Mutating a nanobody against a VRR-NUC domain

A surface that mixes charged and oily side chains poses a chemical problem: a binder must cover the oily ones without stripping water from polar groups that it leaves unpartnered. The site considered here, on the VRR-NUC domain-containing protein of Agathobacter rectalis, is such a surface, built from helices, a strand and loops. The binder is a nanobody with three recognition loops, CDR1, CDR2 and CDR3. All structures and binding effects described here are computed, not measured.

Target sequence: MQEKDIEKKLRIGIKGIGGLCLKWVSPGYTGVPDRMILLPGGIIRFAELKAPGKTERKRQIVVQRILRHMGFIVYNSVDSVDKVQHIVAECKEVIQHNE

Starting nanobody: QVQLVESGGGLVQAGDSLRLSCAASGRTSSSYNIGWFRQALGKEREFVAVIFLVDGETYYTDSVKGRFTISRDNAKNTVYLQMNSLKPEDTAVYYCARLIIANLLQLARPDKYVYWGQGTQVTVSS

A model of the two together, with the target as the first chain:
């Protein structure tokens, strides 16, 4: 299973609950997470995708800490279908509780 | 439905340790963000710690950092709060609950938690 397969499952899952999972491209600021997760209710989260068994580079870890310090939820090391399923389930629940 | 049950409270002396358990039951396999609050007599519930399922991140209120450790055993569907170097100020009823939030700025708000357990008393004598 490759990173692109994990990305597709995450993207489809988030769309299925009314959200958008968009690629985040940030020229001039390195290490941002791969994906922005936008949910109904004005909710924004981030996800760092990895091929199974791969981990974040040091710069990515620093950026993830900065984002969490600002209050954003960051799903790091998203490297399995099981993790994707947990993320989608959590996001669905947050939508339902913040309507 | 998720039902949460706290256990492991008791009477101890200052400097002692206790480990609290929060067991989850119901149809789901327990894989939620679980936090601990405490309520001392005459005070409002205050946030203690939370552990996130997906990334394993943990957050603590300042007064317990370095002394308390929150952890998870997914096989047992149980979240633990290891409390070391207990102080009389830690005396309270301890509750676990399931966190549902939009962002991390809300993790200490009691109104963002559901399925509160019944609580377990921790008493720390000097």
């Amino acid at each position: 299973m490759q990173e692109k397969d994990i990305e597709k499952k995450l993207r489809i899952g988030i769309k299925g609950i009314g959200g958008l999972c968009l690629k985040w491209v940030s020229p001039g600021y390195t290490g941002v997470p791969d994906r922005m997760i936008l949910l109904p209710g004005g909710i924004i989260r981030f996800a760092e995708l990895k091929a199974p068994g791969k981990t974040e580079r040091k710069r990515q870890i620093v950026v993830q800490r900065i984002l969490r310090h600002m209050g954003f939820i960051v799903y790091n090391s998203v490297d399995s279908v099981d993790k994707v399923q947990h993320i989608v389930a959590e996001c669905k629940e947050v939508i339902q509780h913040n309507e | 439905q998720v039902q949460l049950v706290e256990s492991g409270g008791g009477l101890v002396q200052a400097g002692d340790s206790l480990r609290l358990s929060c067991a989850a039951s119901g149809r789901t396999s327990s894989s939620y963000n679980i936090g601990w609050f405490r309520q001392a007599l005459g005070k409002e519930r205050e946030f203690v710690a939370v552990i996130f399922l997906v990334d394993g991140e943990t957050y603590y209120t300042d007064s317990v950092k370095g002394r308390f450790t929150i952890s998870r055993d997914n096989a047992k569907n149980t979240v633990y709060l290891q409390m070391n170097s207990l102080k009389p100020e830690d005396t309270a009823v301890y509750y676990c609950a399931r966190l549902i939030i939009a962002n991390l700025l809300q993790l200490a708000r009691p109104d963002k938690y559901v399925y509160w357990g019944q609580g377990t008393q921790v008493t720390v004598s000097s």

Numbering runs sequentially along each chain, following no antibody scheme. Each step mutates the nanobody and is compared with the incumbent, the best design so far. Only a superior variant is carried forward.

Q: In step 1, what comes of Glu57→Ile in CDR2 with Ile101→Pro and Leu105→Asn in CDR3?

A: The variant is about level by the score, so the starting design stays. Ile57 still lies against target Arg68 but cannot form glutamate's salt bridge. Pro101 preserves both the backbone hydrogen bond to target Arg45 and the packing on target Ile73. Asn105 only grazes target Met70 and Gly71, where leucine rested on Gly71. These changes may be minor or may offset one another.

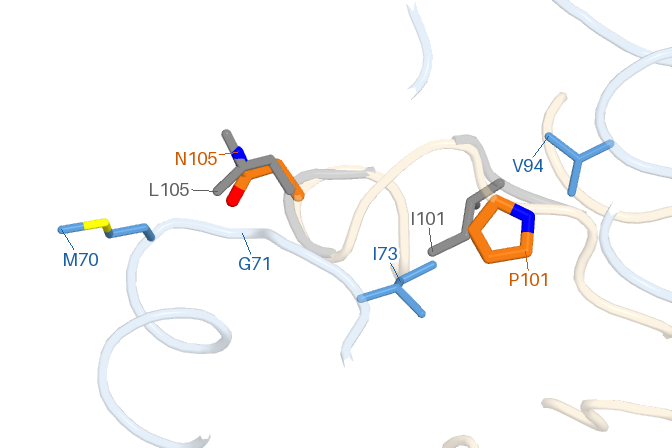
Ile101→Pro and Leu105→Asn near target Met70, Gly71, Ile73 and Val94, with old side chains gray, new ones orange and target residues blue. The close-ups each come from a single predicted structure, whose polar contacts are dashed; the text follows the consensus of the predictions, so the two can differ.

Q: Step 2 pairs Glu57→Thr with Leu104→Ile in CDR3. How does it fare?

A: It is far inferior by the score, and no reliable pose emerges. In the incumbent, Glu57 pairs with target Arg68, while Leu104 lies against target Arg68, Gly71, Phe72 and Ile73 and makes a backbone-to-backbone hydrogen bond with Gly71. Isoleucine branches closer to the backbone and might fit badly, but either mutation could be responsible.

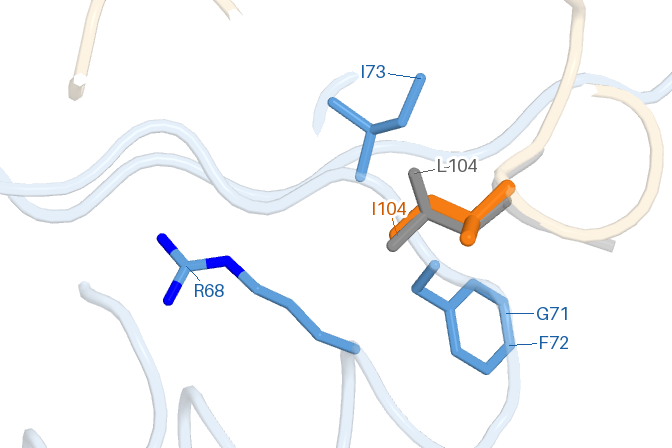
Leu104→Ile with target Arg68, Gly71, Phe72 and Ile73.

Q: What do Leu53→Trp and Val54→Ile, both in CDR2, do in step 3?

A: The pair is superior by the score and becomes the incumbent. Trp53 keeps leucine's contact with target His86, and its ring NH adds a hydrogen bond to target Glu90. Ile54 retains valine's packing on target Tyr75, Lys83 and Ile87, though not on His86. Larger nonpolar side chains plausibly cover this helix better, but their contributions cannot be separated.

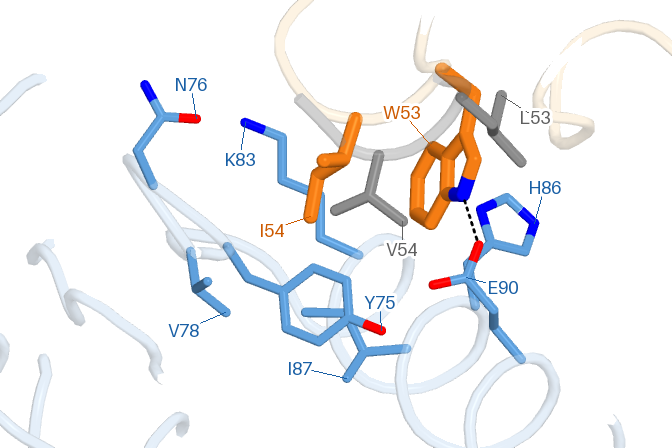
Leu53→Trp and Val54→Ile with target Tyr75, Lys83, His86, Ile87 and Glu90.

Q: Step 4 combines Glu57→Arg and Tyr59→Ile in CDR2 with Leu104→Gln. What follows?

A: By the score, the combination is inferior. Arg57 puts a positive charge beside target Arg68, probably trading attraction for repulsion, and Ile59 loses tyrosine's faint touch on that residue. Gln104 keeps the backbone bond but gives up target Phe72. Binder Ala102 also leaves target Ile43, and new helix contacts from binder Ser31 and Trp53 apparently do not compensate.

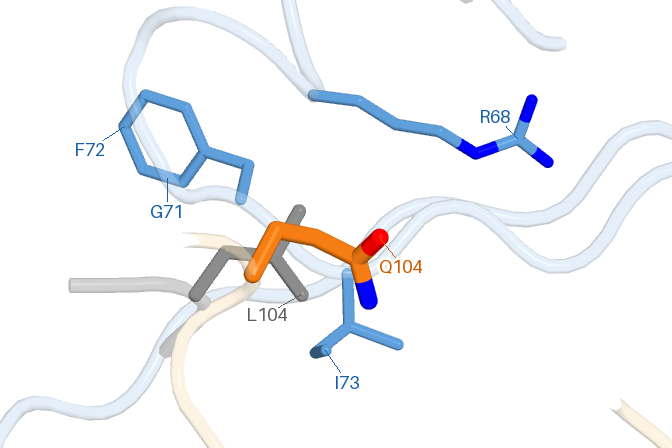
Leu104→Gln with target Arg68, Gly71, Phe72 and Ile73.

Q: Step 5 makes Lys112→Asn alone, in CDR3. What is the result?

A: It is inferior by the score. Lysine just reaches target Asn98, whereas the shorter asparagine has no lasting contact. Binder Ser31 gains a backbone hydrogen bond to target His86, so the contacts offer little explanation.

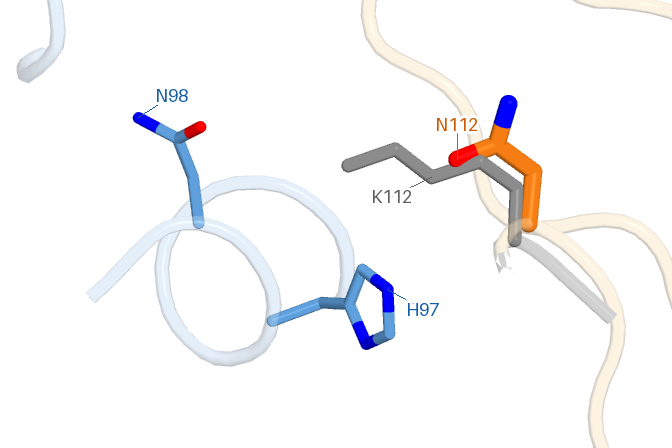
Lys112→Asn with target His97 and Asn98.

Q: And the neighboring Asp111→Ser, alone, in step 6?

A: This too is inferior by the score. Neither side chain touches the target consistently, leaving the loss unexplained by contacts. An effect on the shape of CDR3 is possible.

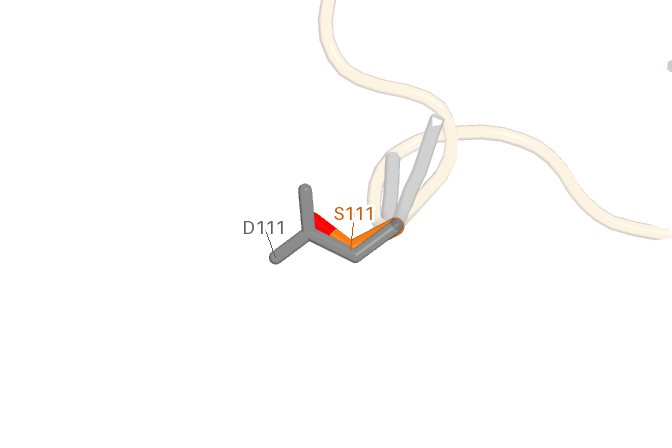
Asp111→Ser, with no target residue near enough to draw.

Q: How do Glu57→Asp and Leu104→Asn perform in step 7?

A: The score rates them inferior. Aspartate keeps the charge but, being shorter, only skims target Arg68. Asn104 holds on to target Gly71 and hydrogen-bonds to the Arg68 backbone, yet loses target Phe72 and Ile73. Binder Asn33 also loses its bond to target Glu90, and binder Ile101 leaves Ile73. The added polar bond seems a poor exchange for so much contact.

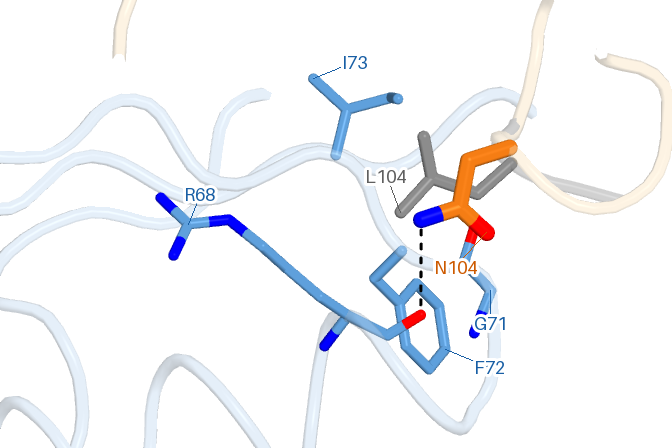
Leu104→Asn with target Arg68, Gly71, Phe72 and Ile73.

Q: Step 8 introduces Trp53→Asn with Ala102→Leu in CDR3. What happens?

A: The variant is far inferior by the score. Asn53 hardly reaches target His86 and lacks tryptophan's bond to target Glu90. Leu102 keeps alanine's contact with target Ile43 and adds Asn98, while binder Ile100 slips off target Val94. Removing the broad indole ring is a likely cause, though it is not isolated.

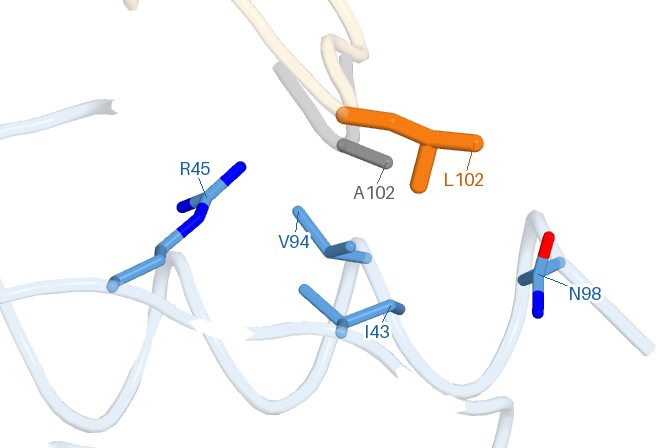
Ala102→Leu with target Ile43, Arg45, Val94 and Asn98.

Q: What about Leu104→Asn with Asp111→Gln in step 9?

A: They are inferior by the score. Asn104 again swaps packing on target Phe72 and Ile73 for a bond to the Arg68 backbone, and Gln111 merely brushes target His97. Binder Thr28 and Asp55 gain packing, but binder Glu57 loses target Arg68 and binder Asn33 loses its Glu90 bond. The repetition suggests that a small polar residue suits position 104 poorly.

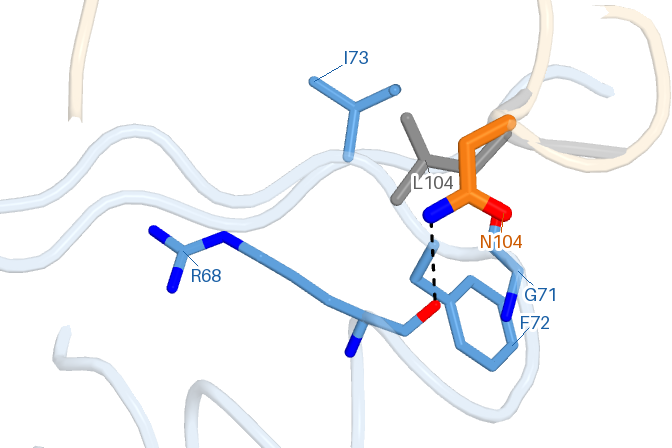
Leu104→Asn beside target Arg68, Gly71, Phe72 and Ile73.

Q: Where do Leu104→Phe and Asp111→Ala leave the design in step 10?

A: Far inferior by the score. Phe104 retains target Gly71 and Ile73 but loses Arg68 and Phe72, and binder Glu57 stops packing against Arg68. Ala111, like aspartate, makes no steady contact. Position 104 may need leucine's shape as well as its oiliness, although the second mutation could contribute.

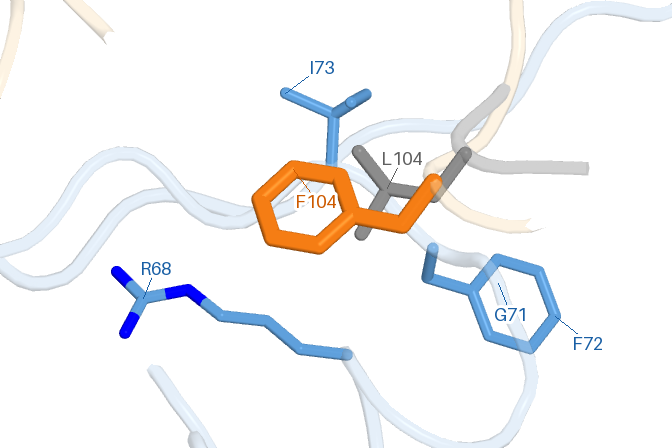
Leu104→Phe with target Arg68, Gly71, Phe72 and Ile73.

Q: Step 11 makes Ile100→Leu and Leu105→Asn, both in CDR3. What is the outcome?

A: The result is far inferior by the score, with no dependable pose. In the incumbent, Ile100 sits against target Val94 and His97, and Leu105 against target Gly71. Since Asn105 appeared in the level variant of step 1, suspicion falls on the altered branching at position 100, but that remains an inference.

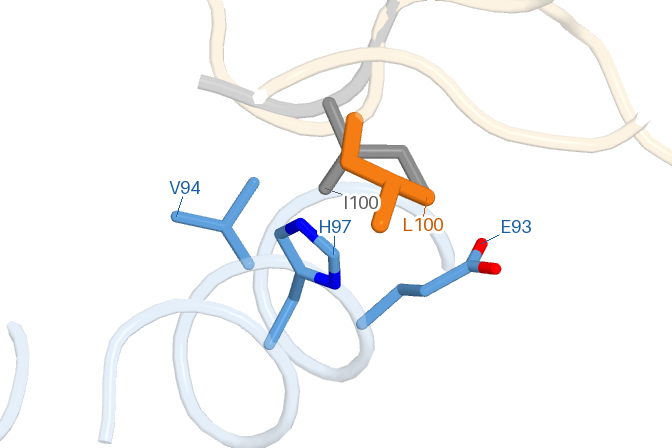
Ile100→Leu, laid onto the earlier design's pose, with target Glu93, Val94 and His97.

Q: How does step 12, Tyr59→Ser with Asp111→Asn, compare?

A: It ranks as inferior by the score. Ser59 loses tyrosine's light contact with target Arg68, and position 111 remains clear of the target. Binder Glu57 loses both its packing and its salt bridge with Arg68, hinting that Tyr59 may help position it.

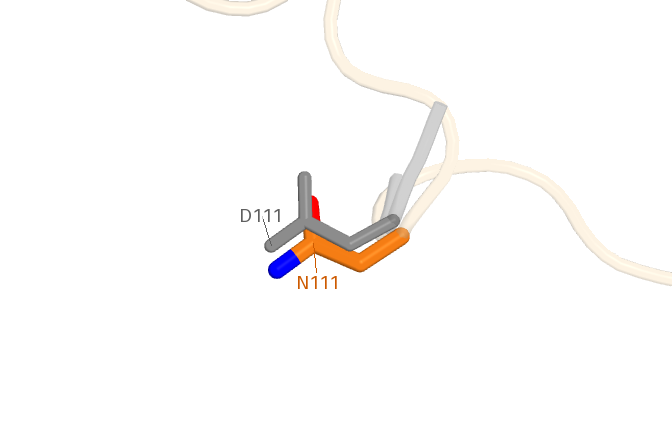
Asp111→Asn, with no target residue within drawing range.

Q: Step 13 brings together Ile101→Pro and Lys112→Asn. What results?

A: The pair is superior by the score and is carried forward. Pro101 keeps target Ile73 and adds packing on Glu90, while its carbonyl can still accept the hydrogen bond from target Arg45. Asn112 grazes target His97 instead of Asn98. New backbone bonds link binder Ser31, Ala102 and Asp111 to target His86, Arg45 and His97, respectively, although binder Glu57 releases Arg68 and Ala102 leaves Ile43. Asn112 alone was inferior, so proline, perhaps by stiffening CDR3, seems to matter in this combination.

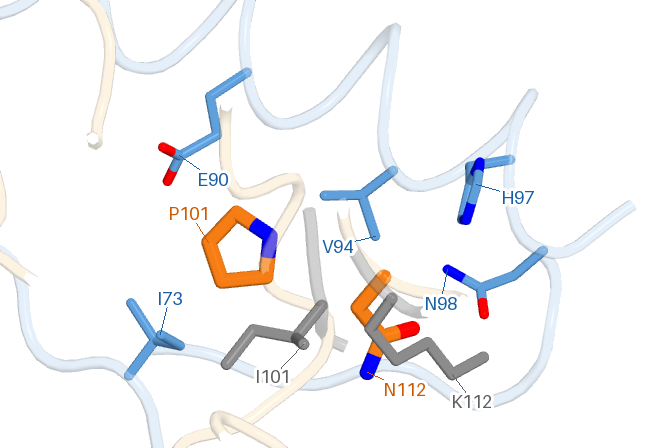
Ile101→Pro and Lys112→Asn with target Ile73, Glu90, Val94, His97 and Asn98.

Q: What does Tyr59→Trp do by itself in step 14?

A: It proves inferior by the score. The larger ring loses even tyrosine's marginal contact with target Arg68. That small change hardly explains the result, though no replacement tried here preserves the contact.

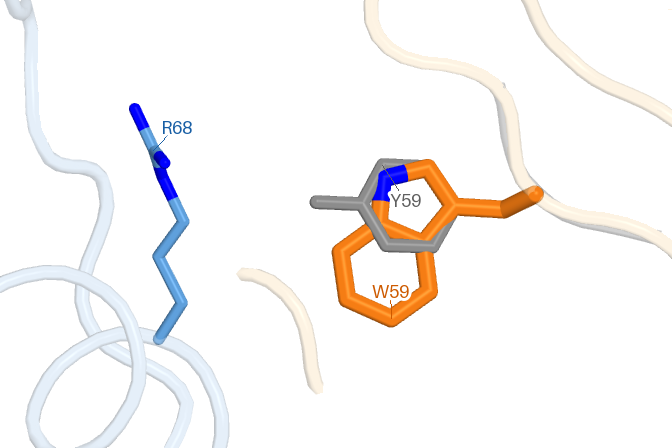
Tyr59→Trp with target Arg68.

Q: Step 15 is Asp55→Gly alone, in CDR2. How does it score?

A: It is superior by the score and becomes the incumbent. Aspartate's salt bridge with target Arg68 disappears, and glycine only skirts target Asn76. However, binder Glu57 regains its packing and salt bridge with Arg68, and binder Trp53 reaches target Asp82. Glycine may let the loop settle more closely, or remove competition between the acidic side chains.

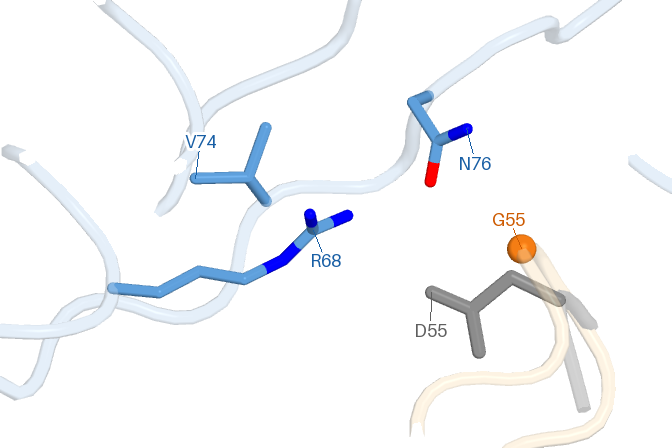
Asp55→Gly with target Arg68, Val74 and Asn76.

Q: In step 16, Gly55→Asn accompanies Leu99→Thr and Pro101→Phe in CDR3. What is their effect?

A: By the score they are far inferior. Asn55 gains a hydrogen bond to target Asn76, but Thr99 loses leucine's slight touch on target Glu90. Phe101 keeps the backbone bond to target Arg45 while losing Ile73 and Glu90. Binder Phe52 also leaves Ile73, Trp53 leaves target Asp82, and Ala102 loses its Arg45 bond. The spread of losses suggests that both loops are displaced, with no single cause established.

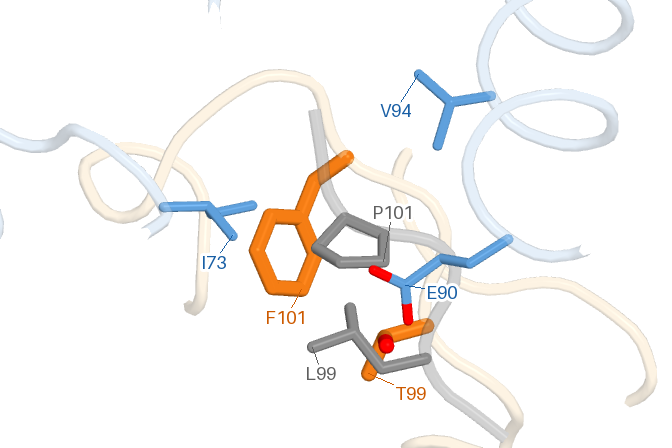
Pro101→Phe and Leu99→Thr with target Ile73, Glu90 and Val94.

Q: Step 17 combines Glu57→Tyr, Ala102→Leu and Asp111→Ser. What is the verdict?

A: The trio is superior by the score and is kept. Tyr57 replaces the salt bridge with a hydrogen bond while still packing on target Arg68; aromatic rings often suit arginine's flat end. Leu102 retains the backbone bond to target Arg45 and extends to Val94 and Asn98. Ser111 preserves the backbone bond to target His97. No mutation can claim the gain alone, and Leu102 and Ser111 each appeared in an inferior variant earlier, so context probably matters.

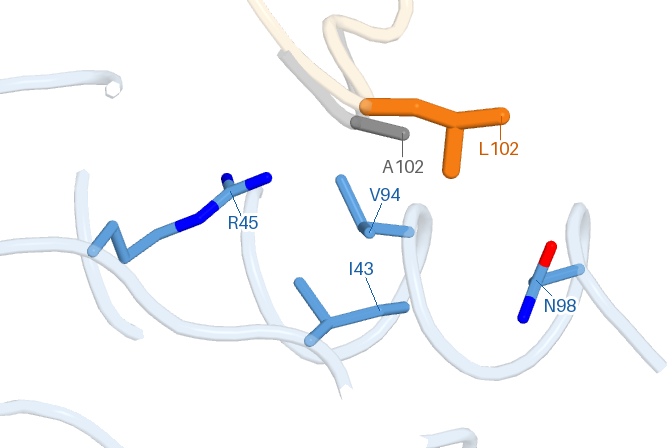
Ala102→Leu beside target Ile43, Arg45, Val94 and Asn98.

Q: What follows from Asn33→Ile in CDR1 with Asn112→Tyr in step 18?

A: The variant is inferior by the score. Isoleucine's side chain cannot repeat asparagine's hydrogen bond to target Glu90. Asn112, which by now hydrogen-bonds to target His97, gives way to a ring that simply rests there. Binder Ser31, Trp53 and Leu102 also lose contacts. These polar target groups seem better served by polar partners.

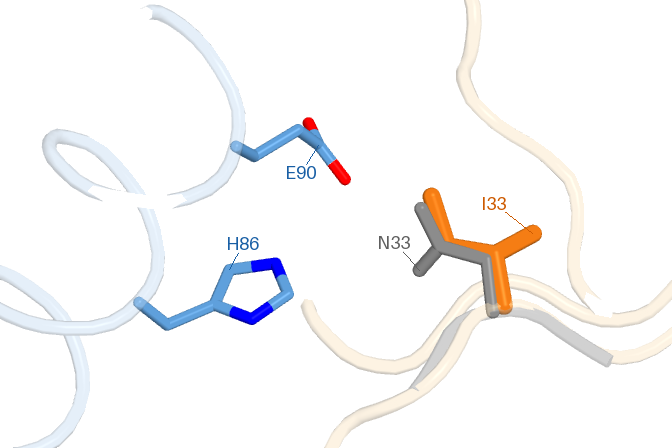
Asn33→Ile with target His86 and Glu90.

Q: Step 19 makes Leu105→Pro alone. How does it fare?

A: It is inferior by the score. Both residues lie against target Gly71, so the contacts do not explain the difference. Proline might constrain the backbone unfavorably next to binder Leu104.

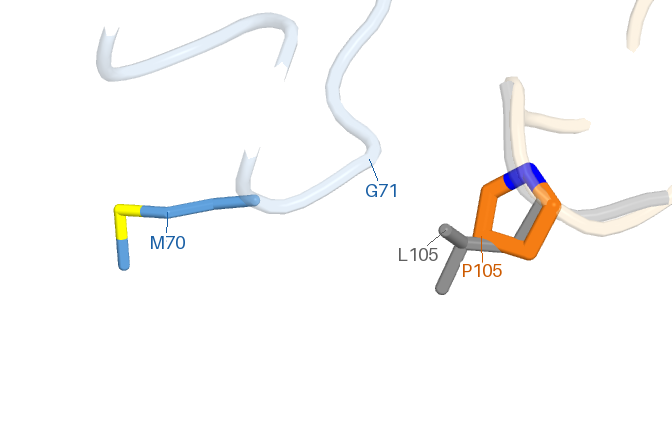
Leu105→Pro with target Met70 and Gly71.

The best design overall is the step 17 incumbent, far superior to the start by the score and with a confidently predicted interface. It carries Leu53→Trp, Val54→Ile, Asp55→Gly, Glu57→Tyr, Ile101→Pro, Ala102→Leu, Asp111→Ser and Lys112→Asn.

Final nanobody: QVQLVESGGGLVQAGDSLRLSCAASGRTSSSYNIGWFRQALGKEREFVAVIFWIGGYTYYTDSVKGRFTISRDNAKNTVYLQMNSLKPEDTAVYYCARLIPLNLLQLARPSNYVYWGQGTQVTVSS

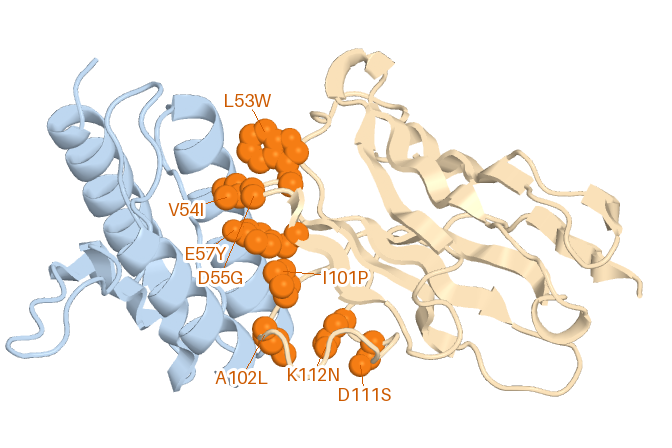
The whole final complex, with the target pale blue, the binder pale orange and side chains that differ from the start as orange spheres.

What, then, does this target want? In CDR2, the predictions favor a broad ring at binder position 53 over target Asp82, Lys83 and His86, and a branched nonpolar residue at 54 against target Tyr75 and Ile87. Binder Phe52 covers target Ile73. Glycine is favored at 55, alongside a residue at 57 that both packs against and bonds to target Arg68.

In CDR3, they favor compact nonpolar side chains: Ile100 and Leu102 against the helix bearing target Val94, Pro101 against target Ile73, and Leu104 and Leu105 at the target's Gly71 loop. Backbone bonds to target Arg45, Gly71, His86 and His97 accompany this packing. Polar partners complete the interface, with binder Asn33 meeting target Glu90, Arg98 meeting Glu93, and Asn112 meeting His97.

The predictions argue against placing positive charge beside target Arg68, shrinking binder Trp53, replacing Tyr59 or putting proline at 105. They also favor leaving binder Ile100 and Leu104 alone, even where the replacement is an isomer, although those positions were only ever mutated together with others.